An aspartate at the edge of a strand stands out on this target, a coil-containing protein from Caudoviricetes: several residues of the starting antibody Fv converge on it. Every structure and outcome here is computed, and none rests on a binding measurement.

Target sequence: MSKWFATISCGNGMTKWELIEEPDYDSAEKWAREDCIDFASSYGYYQDLDHFGDYDQLYREDSWCDGEEDYMDIAELDYFVVEYDPEEHDGYL

Starting Fv: VH: QVQLVQSGAEVKKPGSSVKVSCKASGGTIRRHYVSWVRQAPGQGLEWMGGIFPIYGTINYAQKFQGRVTITADESTSTAYMELSSLRSEDTAVYYCARSRRGAIITREMLVWGQGTMVTVSS VL: QSVLTQPPSVSGAPGQRVTISCTGGNSNIKAINIFHWYQQLPGAAPKLLIYGDRKRASGVPDRFSGSQSGTSASLAITGLQADDEADYYCQSFQLFTGLSFFGGGTQLTVL

Folding the sequences together gives this model.
Amino acid sequence: MSKWFATISCGNGMTKWELIEEPDYDSAEKWAREDCIDFASSYGYYQDLDHFGDYDQLYREDSWCDGEEDYMDIAELDYFVVEYDPEEHDGYL
Amino acid sequence: QVQLVQSGAEVKKPGSSVKVSCKASGGTIRRHYVSWVRQAPGQGLEWMGGIFPIYGTINYAQKFQGRVTITADESTSTAYMELSSLRSEDTAVYYCARSRRGAIITREMLVWGQGTMVTVSS
Amino acid sequence: QSVLTQPPSVSGAPGQRVTISCTGGNSNIKAINIFHWYQQLPGAAPKLLIYGDRKRASGVPDRFSGSQSGTSASLAITGLQADDEADYYCQSFQLFTGLSFFGGGTQLTVL
């Protein structure tokens, strides 16, 4: 098990930081990706892989965007994971 | 599918200013980080700054602080870079580039404009 | 002057593996650095290969891979092809300052 520092955004400017424990980078990246999807869902974004076919995009029906009602708002998954370094990262936790 | 179309080549005298435009066609810039990068003849890439229009974020490389102004017009999906007090060393190809939508953390340069040659000569 | 150091050139034969290093200079300032890699063919605009240290841009074959260690990054290219002959640039984006830096570039020759 290693400690990882994750920066997670729902692509709309809302961000958070997480300290996580996972055995390797691939596991930590998967955790951060899944948490990014969950974080975005609290703002109404969802995956629709059957309809849109893009694993890295999240969608929300927006009742107003650029003067168009029912416009599909898109947020891309945006996250970053590094090995935890207390000297670098504790100031953000 | 989206293309960034930049304004045409310019020849400038030292001490003048240049303003390069970068228009998104088939897409927008409002929710994208738009970067400006230059490349002098035979040289490498040099980052100048960028803008994330929806958040009002603007960043300038320290080398260009005070000489560069980066703006965006969301209604026309056009970004602008203005470089003042031009010198012969500013002769370069100037590129704009756009991130993935919403890439506030990574801010990678995914879609690139064709480049604008700016020549500064006396 | 680049903050990031790349070898000026690398070479390899078709089918071989090469790596291109990207080493941070004065790294006494501790910051989160996110690395991106670009390919530039002669006469063309750069093309994004790798973003966020290790993620391939859409359409980039999996023989291109990125890795990161502290203030340094590496691009690996396996199964070298003649079409890989180009200039390669690393970029470091510092998340909390909003500043980016390019490496000096590496010319890859396929022999």

H: and L: mark the binder's heavy and light chains, and residues without a prefix belong to the target. Numbering runs sequentially along each chain rather than following an antibody scheme.

That aspartate is D78. At the start, H:R100 forms a salt bridge with it, while H:I104, H:I105 and H:T106 hydrogen-bond to it. The light chain lies against F5, F80 and nearby helices. Each mutant is built on the baseline, the best design so far, and compared with it.

## Mutant 1

Q: What does H:G102K do in CDR-H3?

A: Predicted affinity increases, and the edit enters the baseline. Glycine only grazes G11 and D78. Lysine packs against G11 and M72, hydrogen-bonds to Y45 and the G11 backbone, and forms a salt bridge with D70. A long, positively tipped side chain seems to suit these acidic loops. H:R31 also trades D73 for E68 and D70.

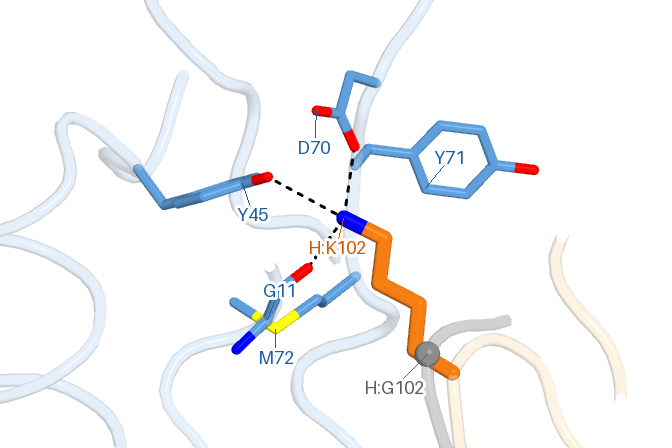
H:G102K with G11, Y45, D70, Y71 and M72, showing the old side chain in gray, the new in orange and target residues in blue. The close-ups each come from a single predicted structure, whose polar contacts are dashed; only those that persist from model to model count as bonds in the text.

## Mutant 2

Q: How does H:A103S + L:F96L fare?

A: Computed binding goes down, so the baseline stays. In CDR-H3, serine skims D78 as alanine does. In CDR-L3, leucine rests on Y92 more closely than phenylalanine. Neither change explains the drop, though L:K55 losing its salt bridge with E29 may contribute.

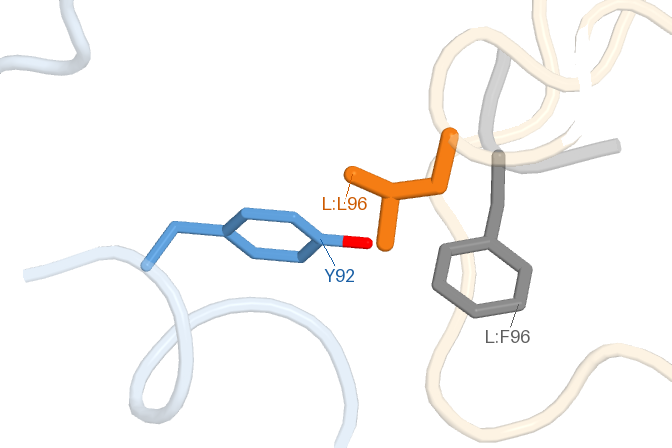
L:F96L beside Y92.

## Mutant 3

Q: What follows from H:R100K + H:L110T + L:R54P?

A: Predicted affinity is higher, and all three are kept. H:K100 retains the D78 salt bridge and adds packing there, while giving up a hydrogen bond to the E76 backbone. H:110 has no lasting target contact either way, and proline in CDR-L2 lies on Y25 as arginine does. Elsewhere, the H:T106 backbone bonds to D78 and framework L:Q68 meets F80. No edit can be credited alone.

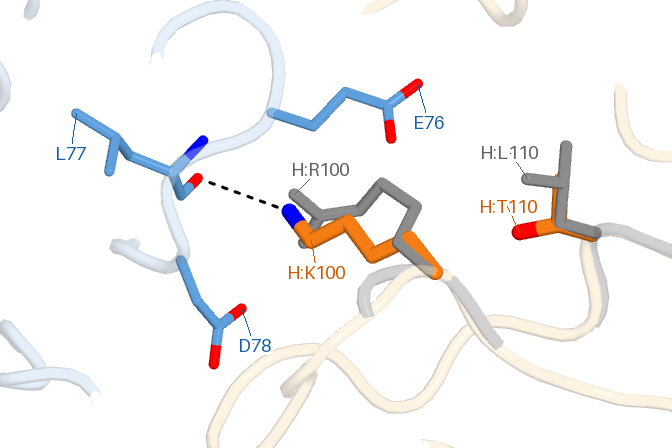
H:R100K and H:L110T, with E76, L77 and D78.

## Mutant 4

Q: What is the effect of H:A103S + L:F93R?

A: The pair is predicted to strengthen binding and joins the baseline. H:S103 still only brushes D78, and CDR-L3 position 93 makes no stable contact before or after. The gain may be indirect, since H:I105 now reaches Y79 and CDR-L1 engages E88 more closely. Added positive charge might also suit so acidic a target.

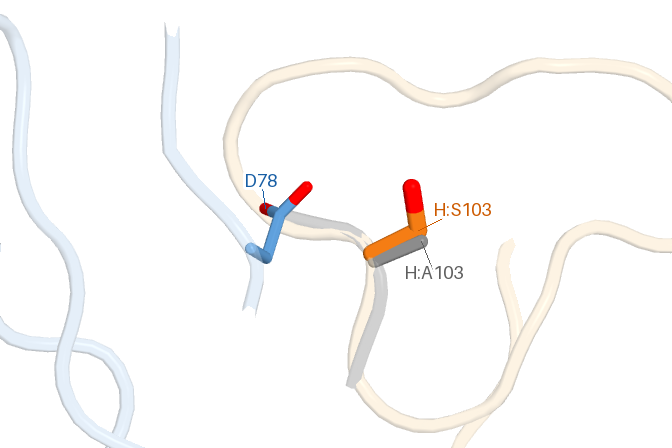
H:A103S beside D78.

## Mutant 5

Q: How does H:I105V + L:N33R compare?

A: Predicted affinity decreases, and neither edit is kept. H:I105 spreads across T7, I8, S9, T15, D78 and Y79, whereas the shorter valine loses I8, S9 and T15. In CDR-L1, arginine replaces asparagine's hydrogen bonds to E88 with a salt bridge. Thinner coverage of the strands is a plausible cost, though not isolated here.

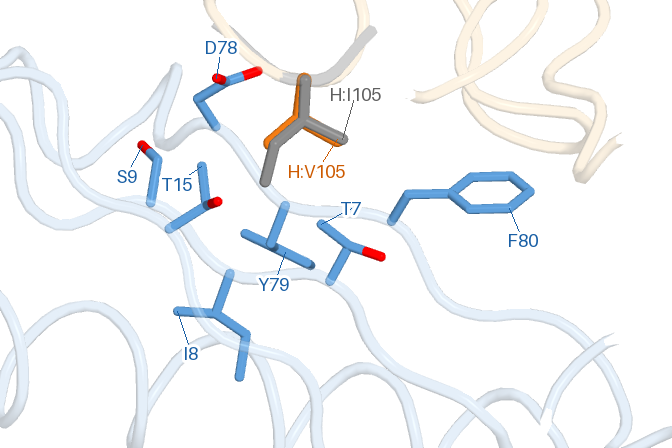
H:I105V with T7, I8, S9, T15, D78 and Y79.

## Mutant 6

Q: What happens with H:I105F + L:K55R?

A: This combination is expected to hurt, leaving the baseline in place. Phenylalanine keeps most of isoleucine's contacts but loses Y79. In CDR-L2, arginine bonds to the L77 and Y79 backbones, surrendering lysine's salt bridge with E29 and its hydrogen bond to the Y79 side chain. Either edit could be responsible.

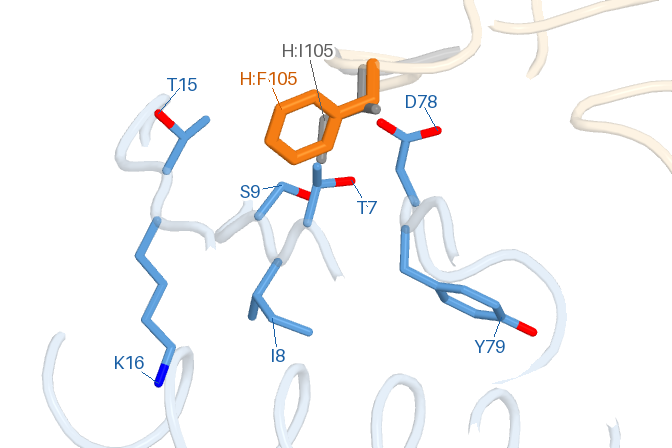
H:I105F with T7, I8, S9, T15, D78 and Y79.

## Mutant 7

Q: Where does H:K102G + H:I104G lead?

A: Computed binding goes down sharply, and the mutant is dropped. No reliable complex emerges, so only the old contacts can be read: H:K102 engages G11 and D70, while H:I104 rests on G13 and bonds to D78 through its backbone. Glycines remove both side chains and may leave CDR-H3 too flexible.

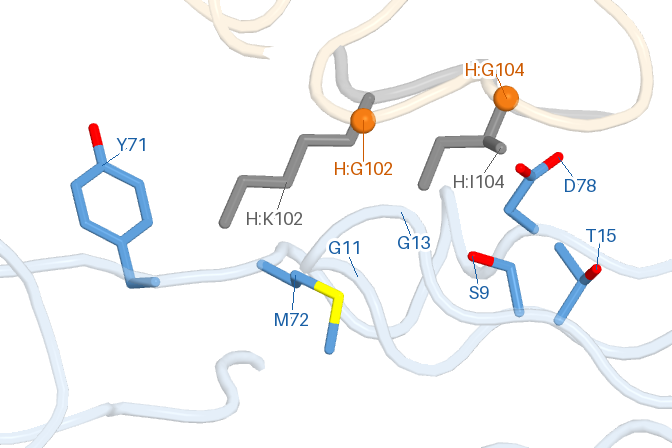
H:K102G and H:I104G with S9, G11, G13, Y71, M72 and D78.

## Mutant 8

Q: What does L:D53N do in CDR-L2?

A: Predicted affinity is about the same, and the baseline stands. Aspartate makes only glancing contact with F80 and V81, as asparagine does with Y25 and V81. Removing a negative charge apparently matters little at such a loosely engaged position.

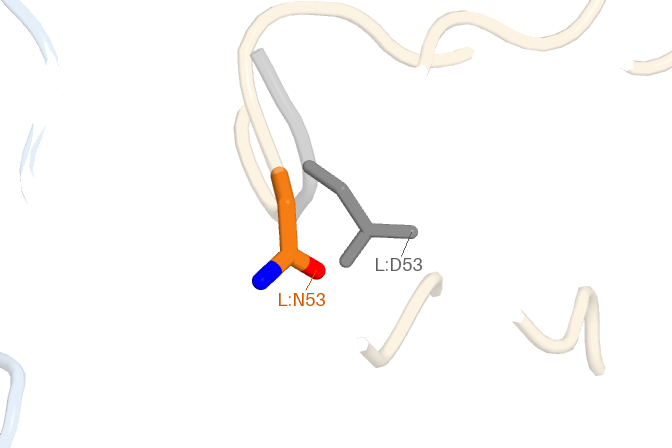
L:D53N, with no target residue near enough to draw.

## Mutant 9

Q: How does H:R107Q + L:A31V + L:F96L fare?

A: Computed binding goes up, and all three are carried forward. The edited positions offer little explanation. H:107 has no persistent contact, L:31 stays peripheral near Y92, and L:L96 gives up phenylalanine's packing on W17 and Y92. The benefit may come from CDR-H3 settling, as H:K100 bonds to the L77 backbone, H:K102 reaches Y71 and H:S103 bonds to D78. L:F96L also appears in mutant 2, so its own effect remains unclear.

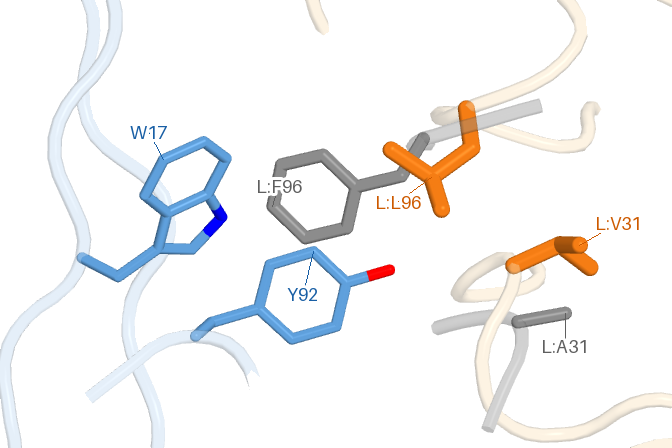
L:F96L and L:A31V with W17 and Y92.

## Mutant 10

Q: What comes of H:R31K + L:V31M + L:G52E?

A: Predicted affinity is far lower, with no trustworthy pose, and the baseline holds. In CDR-H1, H:R31 forms salt bridges with D66, E68 and D70, which lysine's smaller charged group may struggle to span. The light-chain edits add bulk near Y92 and an acid near F80, so blame cannot be assigned.

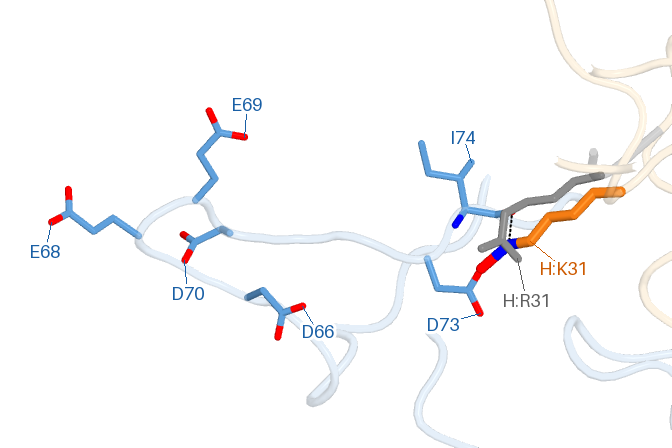
H:R31K with D66, E68, E69 and D70.

## Mutant 11

Q: What is the result of H:R101K + L:I34H?

A: These edits are predicted to weaken binding greatly and are discarded. The complex cannot be placed with confidence. In the baseline, H:R101 pairs with E68, bonds to the E69 and Y71 backbones and lies against Y71, a network lysine may not reproduce. In CDR-L1, polar histidine replaces an isoleucine that rests on F80.

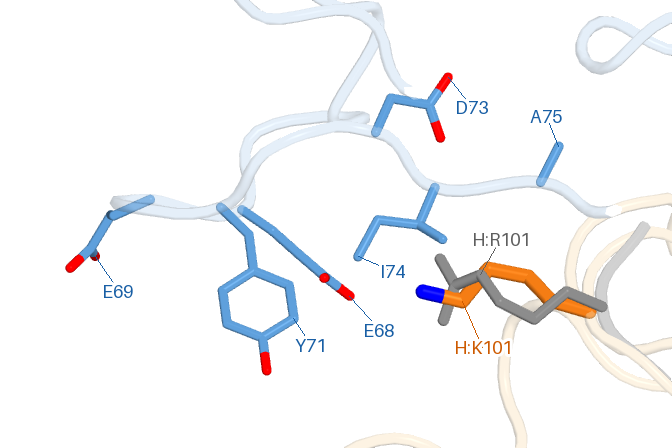
H:R101K with E68, E69 and Y71.

## Mutant 12

Q: How does H:R31K + H:Y55H + H:I105M compare?

A: Predicted affinity decreases steeply, no dependable pose is found, and nothing is kept. Besides H:R31, this alters the CDR-H2 tyrosine that lies on N12 and G13 and bonds to the G13 backbone, and the isoleucine covering T7, I8 and S9. Histidine is shorter than tyrosine, and methionine more flexible than isoleucine. Sharing H:R31K with mutant 10 casts suspicion on that edit without isolating it.

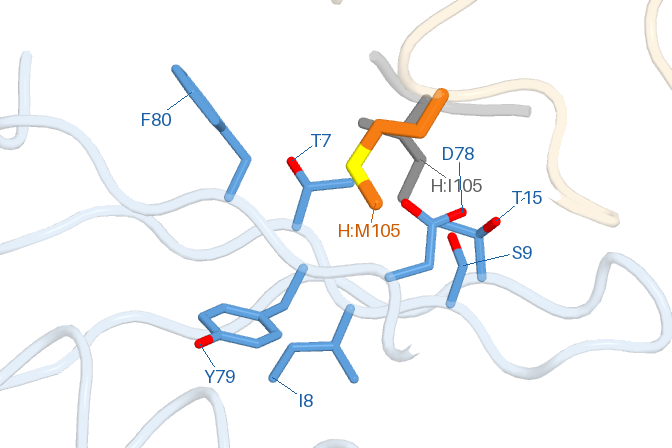
H:I105M with T7, I8, S9 and D78.

## Mutant 13

Q: What does L:I29N + L:I34M do in CDR-L1?

A: Computed binding goes down, and both isoleucines stay. L:I29 packs along E87 and E88, which asparagine hardly reaches, while methionine preserves the F80 contact. Lost packing at L:29 may be the cost, since even glutamates offer nonpolar surface along their stems.

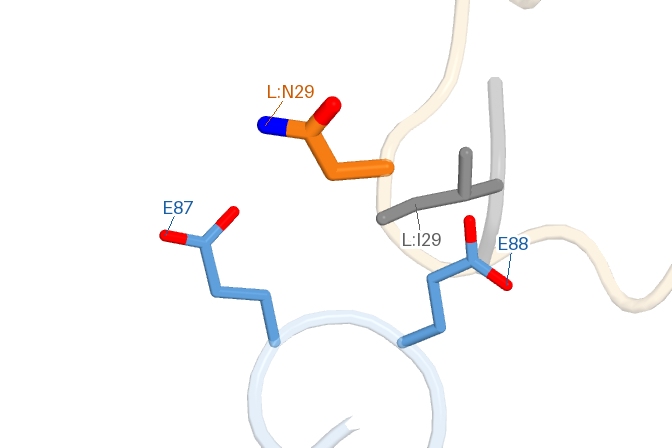
L:I29N with E87 and E88.

## Mutant 14

Q: What happens with H:K102G + H:I104L?

A: The pair is expected to hurt considerably and is set aside. Glycine forfeits lysine's contacts with G11, Y45, D70, Y71 and M72. Leucine keeps G13 and the backbone bond to D78 but loses S9. H:R31 also leaves E68 and D70 for D73. This largely reverses mutant 1, suggesting that H:K102 helps position neighboring loops as well as making its own contacts.

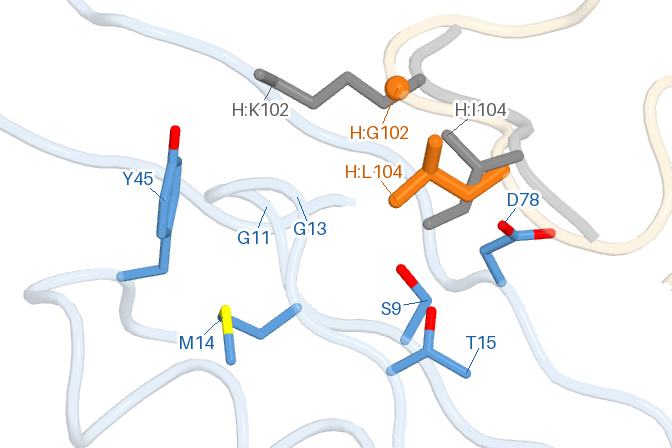
H:I104L and H:K102G with S9, G11, G13, Y45 and D78.

## Mutant 15

Q: What follows from H:R31E + L:K30S + L:K55A?

A: Predicted affinity is lower, so the baseline is unchanged. Glutamate at H:31 loses the salt bridges with D66, E68 and D70 and merely grazes E69, as like charges would suggest. L:A55 lets go of E29 and Y79, while L:S30 keeps the backbone bond to Y92. Lost charge pairing is the likely cause. The contacts do not explain why this drop is milder than those involving H:R31K.

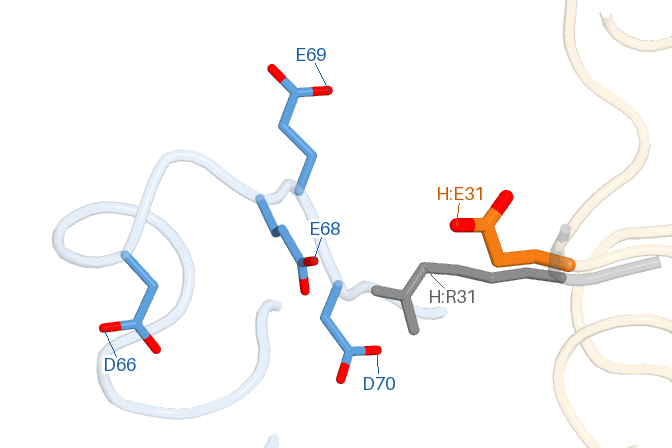
H:R31E with D66, E68, E69 and D70.

## Mutant 16

Q: What is the effect of H:K100R + L:K55R?

A: The swaps are predicted to weaken binding, and both lysines remain. H:R100 keeps the D78 salt bridge and adds a bond to the E76 backbone, but no longer packs on D78. L:R55 trades E29 for backbone bonds, as in mutant 6. Equal charge does not seem to make these side chains interchangeable.

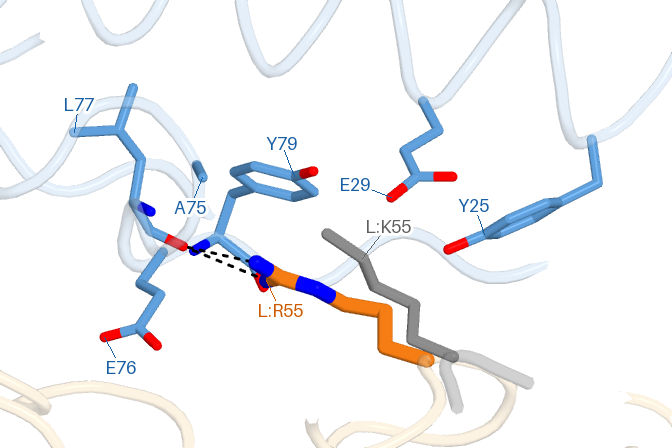
L:K55R with E29, L77 and Y79.

## Mutant 17

Q: How does H:K100S + L:I34L fare?

A: Computed binding goes down a long way, without a credible pose, and neither edit is adopted. Serine is short and uncharged, so it cannot replace lysine's salt bridge with D78 and probably misses E76 and L77 too. Leucine changes the shape presented to F80, which may also contribute.

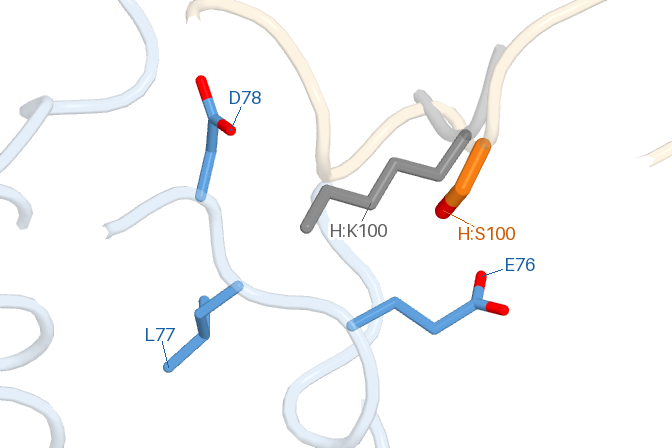
H:K100S laid onto the earlier design's pose, with E76, L77 and D78.

## Mutant 18

Q: What comes of H:S103Y + H:T106E + L:K55R?

A: Predicted affinity is much lower, the pose is uncertain, and the baseline stands. H:S103 and H:T106 both hydrogen-bond to D78. Tyrosine may crowd that spot, and glutamate would put a negative charge beside the aspartate. L:K55R again removes the lysine that pairs with E29.

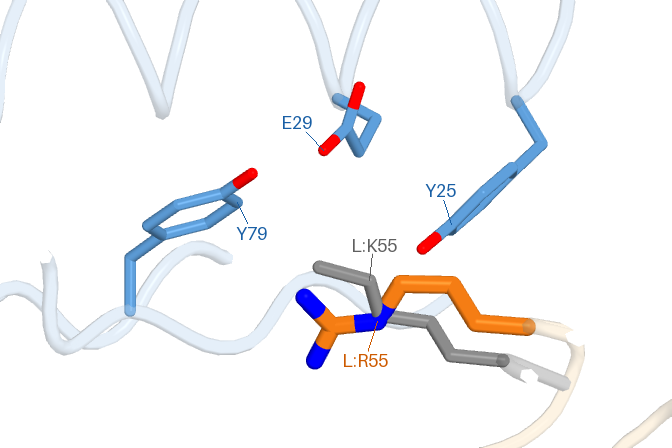
L:K55R with Y25, E29 and Y79.

## What the target wants

The best design is mutant 9, with a confidently modelled interface and far higher predicted affinity than the start. It carries H:R100K + H:G102K + H:A103S + H:R107Q + H:L110T + L:A31V + L:R54P + L:F93R + L:F96L.

Final Fv: VH: QVQLVQSGAEVKKPGSSVKVSCKASGGTIRRHYVSWVRQAPGQGLEWMGGIFPIYGTINYAQKFQGRVTITADESTSTAYMELSSLRSEDTAVYYCARSKRKSIITQEMTVWGQGTMVTVSS VL: QSVLTQPPSVSGAPGQRVTISCTGGNSNIKVINIFHWYQQLPGAAPKLLIYGDPKRASGVPDRFSGSQSGTSASLAITGLQADDEADYYCQSRQLLTGLSFFGGGTQLTVL

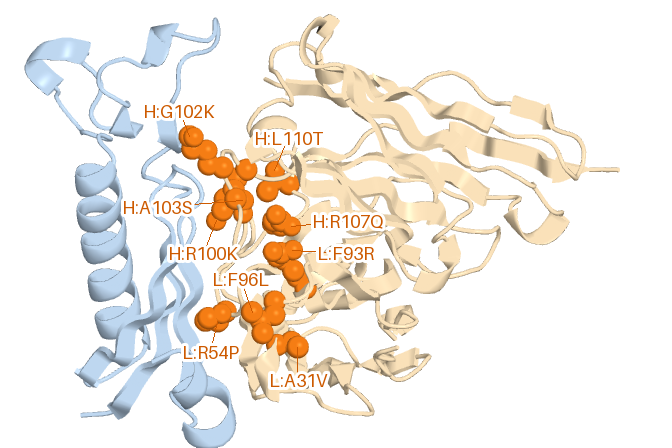
The whole final complex, with the target in pale blue, the binder in pale orange and side chains that differ from the start as orange spheres.

The predictions favor a CDR-H3 that surrounds D78, with lysine at H:100, small hydroxyl side chains at H:103 and H:106, and isoleucines at H:104 and H:105 that cover the neighboring strands and bond through their backbones. They favor positive charge facing the acidic loop from D66 to D70: arginines at H:31 and H:101, and above all lysine at H:102, the only gain traced to a single edit.

Around this core, the modelled interface uses H:Y55 on N12 and G13, L:K55 on E29 and Y79, L:I32 and L:I34 on F80, and L:I29 along E87 and E88.

The predictions disfavor glycine at H:102, acids facing the target's acids, bulk beside D78, reshaping H:I105, and treating lysine and arginine as equivalent at established salt bridges. Most of these cautions come from combined edits, so they are less certain for any one position.